# Minibinder variants against DegV

The target was the bacterial fatty acid-binding protein DegV.

Target sequence: MSKIAIVSDSACDLPSYIVEKYDIKILPLRVIYENAEYRDGIDIQPQEVYDRLEEEIPKTSLPEPVEVIELFDKLVGEGYTDVVCIALSAKLSGTYNLMQLIANDYDQQKLNIKVVDSKTLSMILGFIVLEAAMKVKDSGTIDEVLSTISIIRNKIQGCYVLKTLKFLKKGGRIGKVEGTVGELLDIKPIIGIDDEGAYYTIHKARGRKKSIQKIKDLIEDHFKGKLINISIIHGGAEEEATSLLEYVKKLYNINQCFITQISPALGVHTGPGLIGYTAYEV

Starting binder: MSVFIRLLLEFWEFRNDKEKREYILEEYEKEYEKVEKESKKSGDPEYYEKVLKKADSVYELMLFIAGDSI

Computed backbone of the complex, before any changes:
């Protein structure tokens, strides 16, 4: 009898109650300070990262390789026959490559392991993982799970704005994001993820208020008149996220919605003040 | 477990110790050369290709770990 596990990394940003409800397995990324190292979302939470950023900007890294092996061993011991791993973009992290390497070395007679480079992150990845897990809960086959991942990835839209590009630059994840002319102009890029899984600039706007208005315009451009699933994503900006969700609720037919805080590891690169959305048509 | 996966695990464990990282890379190179030597004597090029592809993937991950920026 087939028993399928869904595995992702902590950059999927799924709320803990969703992870528990759908029995999703999460491999934590690492947050690395000079004198301490933490498992993302386990040993450190977003507020601690934001509180410390002015003092020390930490680094981030892929999950501990032995934890991947131990997870697969545990899944075998719990009677799982199949695993689908869904990793954040290989352009942003070695996590996909690590999962794939270990999966290829693992005893194929014990566990049938599929590894997917989502080419996304945050709740874009989170919705893909959630939909895969819901398919498993509805007794879907592994092929149906893989098909679901592909379908959702092709439908999903999202973007966000940061208060500063400083941390994205220092972390080496700036991708194709165009620098501003100067910080005195207060020009903010609206950032998305391209088809290859790298950050890029969708639009530019002057100031925070106009940046959020551009996000609202992009939601309308993609989803006017449609039934959607949506998450409002933030980093330490819950009030703004709540207001944005209230705005969306008044204008759109919503099947499922969330307000999500980005994970500490992503917050290292975005800094506090991130706000954005992820959505797809049902 | 492959010797190259074991070296990856050791590289992670000692990633903050520059001397131990260099030692592990030396062992990696020795194992890589050993596989290449065996491959030249072998009538099984498919096996050789699989082992070296795994070794190459391990090396790339070691670079990610050492680079701090991934």
């Amino acid at each position: 009898m087939s028993k399928i596990a869904i595995v992702s990394d902590s950059a999927c940003d799924l709320p803990s109650y969703i992870v528990e409800k759908y029995d999703i397995k999460i491999l934590p990324l690492r947050v690395i300070y000079e004198n301490a190292e933490y498992r993302d979302g386990i040993d450190i939470q977003p507020q601690e990262v934001y509180d410390r950023l002015e003092e020390e900007i930490p680094k981030t890294s892929l999950p501990e390789p032995v934890e991947v092996i131990e997870l697969f061993d545990k899944l075998v011991g719990e009677g799982y026959t199949d695993v689908v791993c869904i990793a954040l973009s290989a352009k942003l992290s070695g996590t996909y490559n690590l999962m794939q390497l270990i999966a290829n070395d693992y005893d194929q007679q014990k566990l049938n392991i599929k590894v997917v480079d989502s080419k996304t992150l945050s709740m874009i990845l989170g919705f893909i993982v959630l939909e895969a897990a819901m398919k498993v809960k509805d007794s879907g086959t592994i092929d149906e799970v893989l098909s679901t991942i592909s379908i959702i990835r092709n439908k999903i839209q999202g973007c966000y704005v940061l208060k500063t590009l400083k941390f994205l630059k220092k972390g080496g994840r700036i991708g194709k994001v165009e620098g501003t002319v100067g910080e005195l102009l207060d020009i903010k890029p609206i950032i998305g993820i391209d088809d290859e899984g790298a950050y890029y600039t969708i639009h530019k706007a002057r100031g925070r208020k106009k940046s959020i208005q551009k996000i609202k315009d992009l939601i309308e451009d993609h989803f006017k008149g449609k039934l959607i699933n949506i998450s409002i994503i933030h980093g330490g900006a819950e009030e703004e996220a709540t207001s944005l969700l209230e705005y969306v609720k008044k204008l759109y037919n919503i099947n499922q919605c969330f307000i999500t805080q980005i994970s500490p590891a992503l917050g290292v690169h975005t800094g506090p003040g991130l706000i954005g959305y992820t959505a797809y048509e049902v | 477990m492959s010797v190259f996966i074991r070296l990856l695990l050791e590289f992670w464990e000692f990633r903050n110790d520059k001397e131990k990282r260099e030692y592990i890379l030396e062992e990696y190179e020795k194992e890589y050369e050993k596989v290449e030597k065996e491959s030249k004597k072998s009538g099984d090029p498919e096996y050789y290709e699989k082992v070296l592809k795994k070794a190459d993937s391990v090396y790339e991950l070691m670079l990610f770990i050492a680079g701090d920026s991934i």

All structures and effects on binding were computed, and none was measured.

## K to Q at position 54, L to N at 61, D to E at 68

Between the incumbent starting design and the variant with these third-helix swaps, the incumbent was predicted to be the better binder. Binder L61 had packed against target N97, L98 and L101, whereas the polar N61 kept only L98. Q54 replaced a salt bridge to target D105 with a hydrogen bond, and E68 preserved the salt bridge to target K59. Lost hydrophobic packing was a plausible cause, though the swaps were not separated.

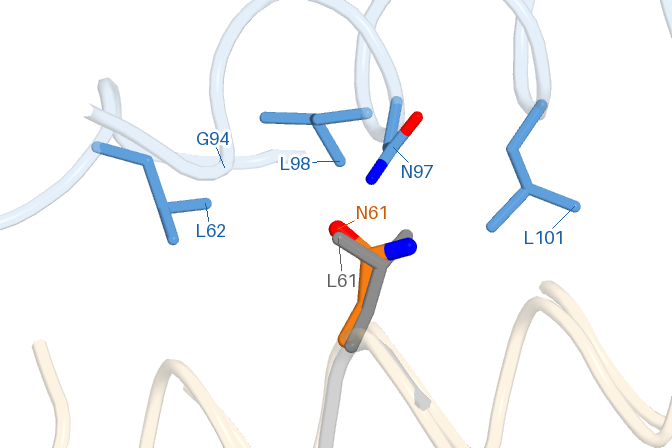
L to N at binder position 61 near target N97, L98 and L101, with the old side chain gray, the new one orange and target residues blue. These views use one predicted model apiece and draw its polar contacts as dashes; the discussion ignores those that don't recur across predictions.

## L to D at position 61

With this swap alone, the binder was expected to bind less strongly. The variant could not be placed reliably on the target, so its contacts were unknown. Aspartate is costly to strip of water, and it probably suited the patch at target L98 and L101 poorly, as asparagine may have.

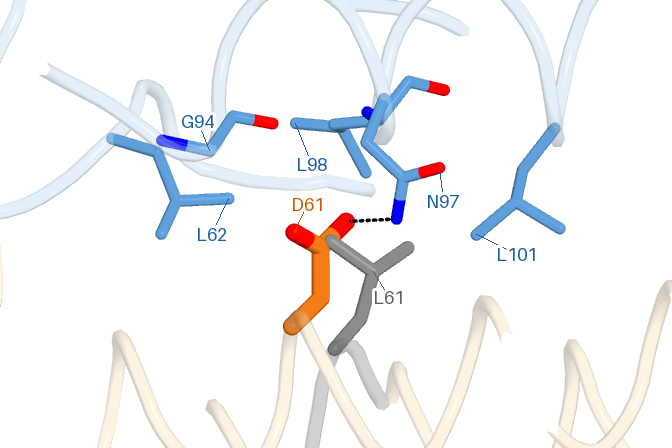
L to D at binder position 61, with target N97, L98 and L101.

## L to A at position 8, I to S at 70

Set against the incumbent, this variant was a weaker predicted binder. Binder L8, in the first helix, had only grazed target L98 and L101, while the backbone of the terminal I70 had hydrogen-bonded to target R173. Both swaps removed hydrophobic bulk, but no dependable pose emerged to show which mattered.

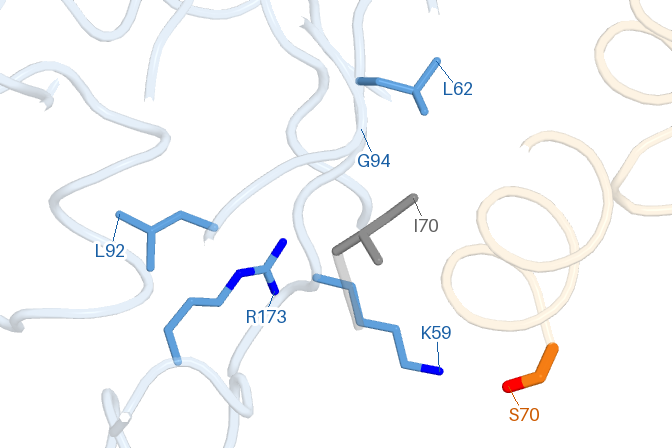
I to S at binder position 70, laid onto the earlier design's pose, with target K59 and R173.

## E to N at position 13, K to M at 54, F to T at 64

With these swaps, predicted recognition improved greatly, and the variant became the incumbent. Binder position 13 made no consistent contact before or after. M54 still packed against target D105, without lysine's salt bridge. T64 only brushed target L62, where F64 had packed, and binder I65 took up that contact.

The salt bridge and the aromatic ring were evidently dispensable in this combination. The smaller threonine may have let the third helix settle differently, but no single swap could be credited.

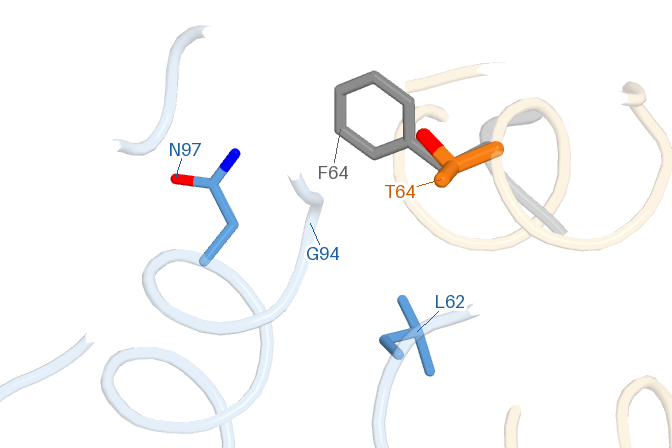
F to T at binder position 64, with target L62, G94 and N97.

## I to L at position 5, V to L at 58

Of the incumbent and this variant, the incumbent was by far the better binder in the prediction. Binder L5 kept isoleucine's contacts with target L101 and D105 and added I69, while binder S2 gained hydrogen bonds to D105. However, L58 scarcely reached target L101, against which V58 had packed, and binder I65 left target L62. Leucine branches farther from the backbone than either residue it replaced, so the change of shape may have disturbed how the helices sat.

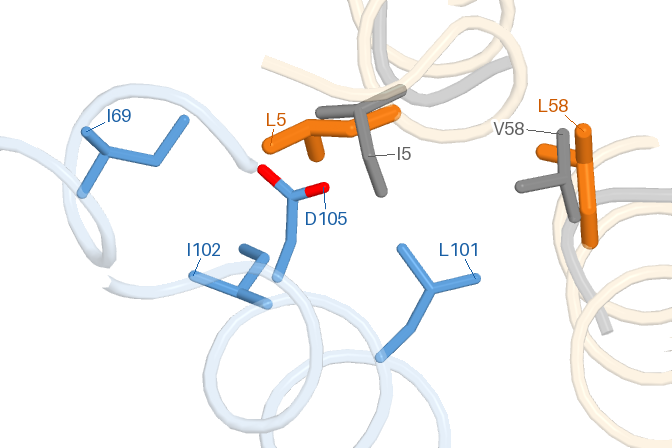
I to L at binder position 5 and V to L at 58, with target I69, L101, I102 and D105.

## I to A at position 5, R to T at 15, I to R at 65

Edited this way, the binder was predicted to bind much less strongly. A5 retained target D105 but lost L101. In the loop after the first helix, T15 gave up arginine's salt bridge to target E37. Binder R65 paired with E37 instead, abandoning target L62. Binder L9 also lost target V66, and W12 lost target R30 and E64. The relocated salt bridge and new contacts from binder S2 and L8 apparently did not offset this packing loss.

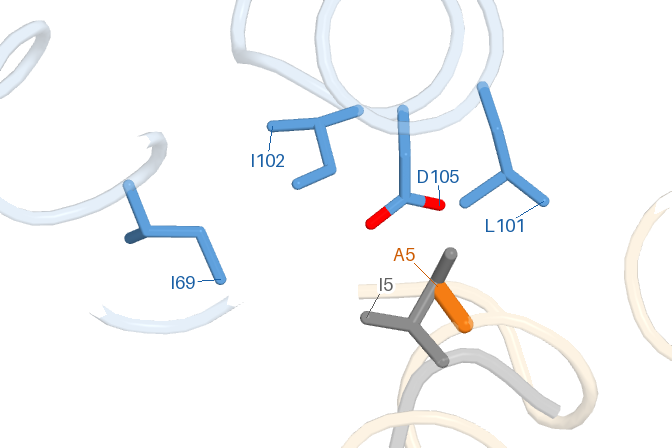
I to A at binder position 5, with target I69, L101, I102 and D105.

## W to F at position 12

This variant was computed to be a weaker binder than the incumbent. W12, in the binder's first helix, had packed against target R30, E64 and P65. F12 kept E64 and P65 but touched L62 in place of R30. Tryptophan's broad ring is well suited to lying against arginine, and the smaller ring probably could not span the same surface.

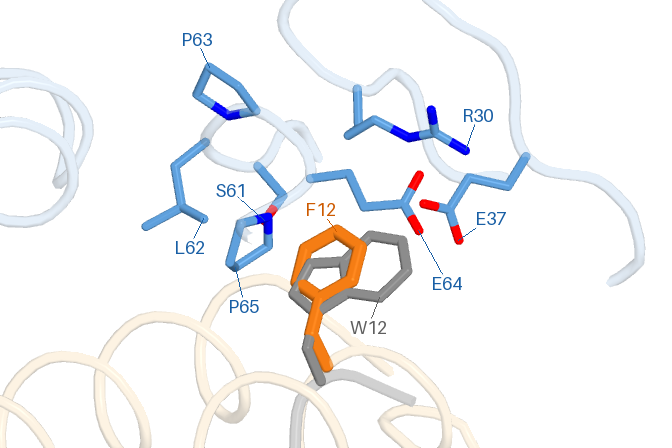
W to F at binder position 12, with target R30, L62, E64 and P65.

## L to Y at position 8

When this swap was made, modelled recognition deteriorated sharply. Binder Y8 packed against target P65 and L98, where leucine had made only marginal contact with L98 and L101. Meanwhile binder L9 lost target V66, and binder I65 lost target L62. The ring seemed to gain its own contacts by prying other residues away.

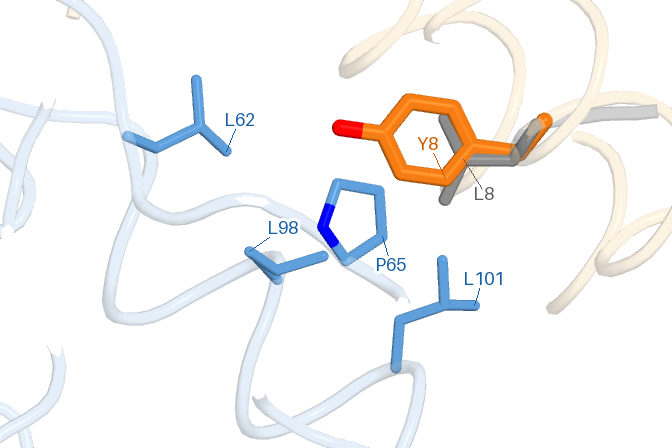
L to Y at binder position 8, with target P65, L98 and L101.

## W to T at position 12, I to V at 70

The prediction favored the incumbent over this variant by a wide margin. Binder T12 touched only target P65, giving up R30 and E64, although binder L8 gained P65 and R15 formed a salt bridge with E64. Position 70 had no consistent contact with either side chain. Together with the phenylalanine result, this pointed to the missing tryptophan as the likelier cause.

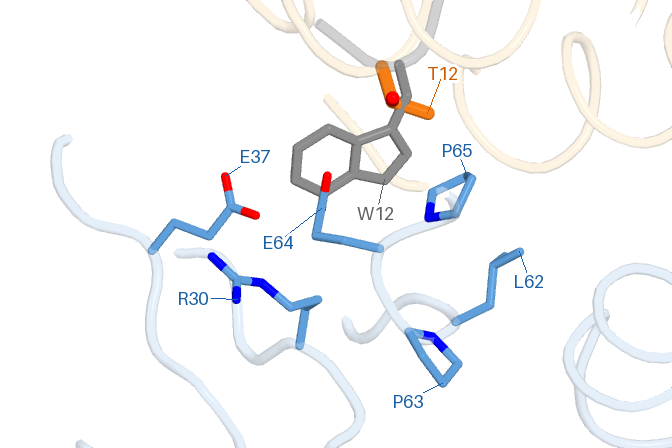
W to T at binder position 12, with target R30, E64 and P65.

## I to L at position 65

With this third-helix swap, the binder was expected to hold the target less strongly. Binder L65 packed against target L62 as isoleucine had, and binder W12 gained target P63. The contacts did not explain the decline.

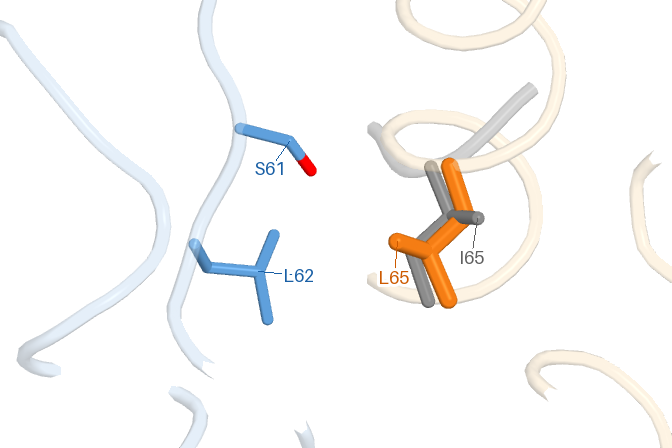
I to L at binder position 65, with target S61 and L62.

## L to K at position 9, R to S at 15, S to R at 69

Compared with the incumbent, this variant was a far weaker predicted binder. Binder L9 had covered target P65, V66 and I69. K9 lost P65 and brought a charge to that nonpolar patch. S15 dropped the salt bridge to target E37, and binder R69 only skimmed target T60 and R173, where serine had made no lasting contact. Binder I65 also left target L62, though W12 and M54 gained some packing. Either the charge at 9 or the lost salt bridge could have contributed.

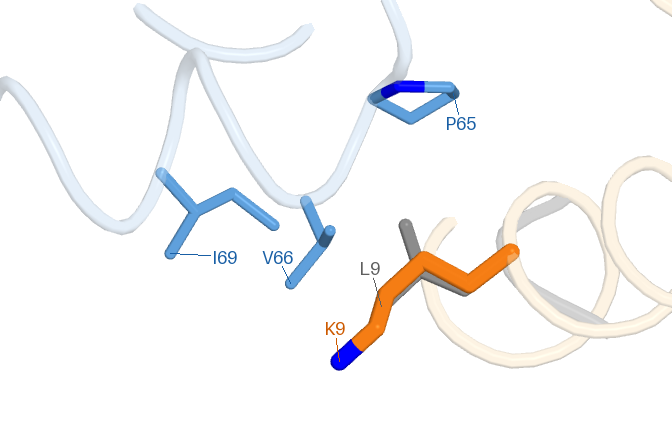
L to K at binder position 9, with target P65, V66 and I69.

## I to D at position 70

Once this swap was made, predicted recognition improved, and the variant became the incumbent. Binder I70 had lacked a stable partner, whereas D70 formed a backbone hydrogen bond to target K59. An acidic tail may have been more at home near that lysine, although no salt bridge from D70 appeared.

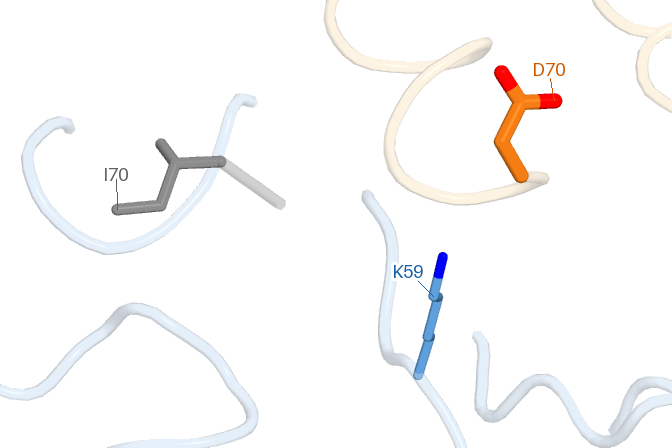
I to D at binder position 70, with the old binder laid onto the new pose beside target K59.

## I to W at position 5, M to E at 54

Of this variant and the incumbent, the incumbent was modelled as much the better binder. Binder W5 added target I69 and I102 to its contacts with L101 and D105, but binder L9 lost V66 and I69. Binder E54 packed against L101 and put a negative charge close to target D105, where methionine had been neutral. Crowding and repulsion were both plausible causes.

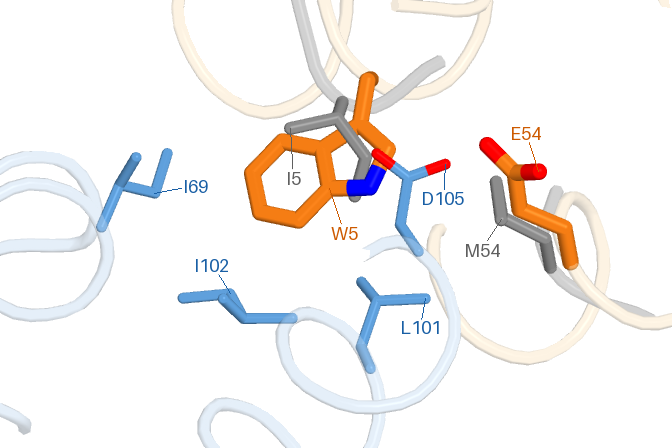
I to W at binder position 5 and M to E at 54, with target I69, L101, I102 and D105.

## I to V at position 5, S to G at 42

With these swaps, the binder was predicted to bind more strongly, and the variant became the incumbent. Binder V5 kept target L101 and D105, and binder M54 gained target N104. Loop position 42 made no regular contact as either serine or glycine. Valine may have fitted more snugly, or glycine may have eased the loop, but neither was tried alone.

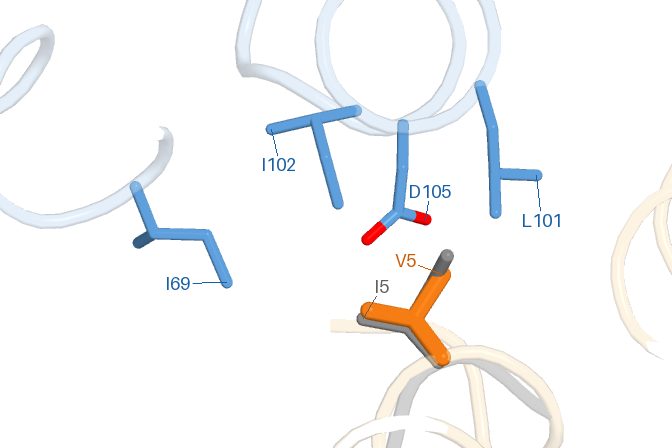
I to V at binder position 5, with target I69, L101, I102 and D105.

## The final design

This last incumbent was the best overall, with a confidently modelled interface and far better predicted binding than the start. It carried V5, N13, G42, M54, T64 and D70.

Final binder: MSVFVRLLLEFWNFRNDKEKREYILEEYEKEYEKVEKESKKGGDPEYYEKVLKMADSVYELMLTIAGDSD

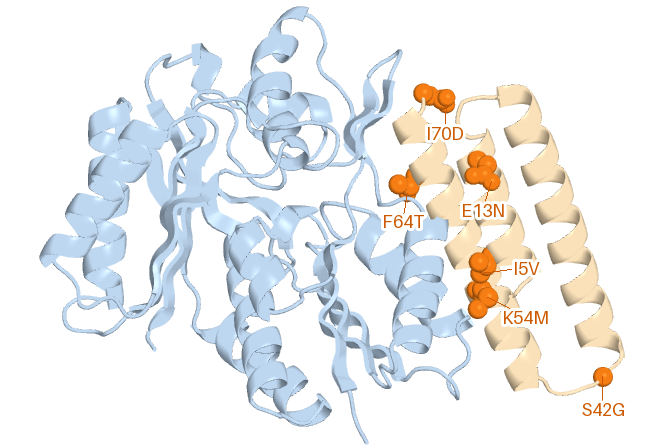
The final complex, with the target pale blue, the binder pale orange and side chains that differ from the start as orange spheres.

## What the target wanted from a binder

The predictions favored closely fitted hydrophobic side chains on the binder's first and third helices. V5 and V58 met target L101, L9 covered target P65, V66 and I69, and L61 lay against target N97, L98 and L101. Position 12 did best with tryptophan, reaching target R30, E64 and P65. Leucine was preferred to tyrosine at 8, and isoleucine to leucine at 65.

Around this core, the best design kept binder R15 paired with target E37 and the neutral M54 against target N104 and D105. Binder S2 hydrogen-bonded to D105, and G67 and D68 to target K59 and S61, respectively. Aspartate was favored at 70, although its own hydrogen bond did not persist in the final model.

The predictions argued against aspartate at binder position 61 and against shrinking W12. Less certainly, because other swaps came with them, they disfavored asparagine at 61, lysine at 9, glutamate at 54, leucine at 58, losing R15, and alanine, leucine or tryptophan at 5. Bulk that added local contacts repeatedly coincided with lost packing elsewhere and weaker predicted binding.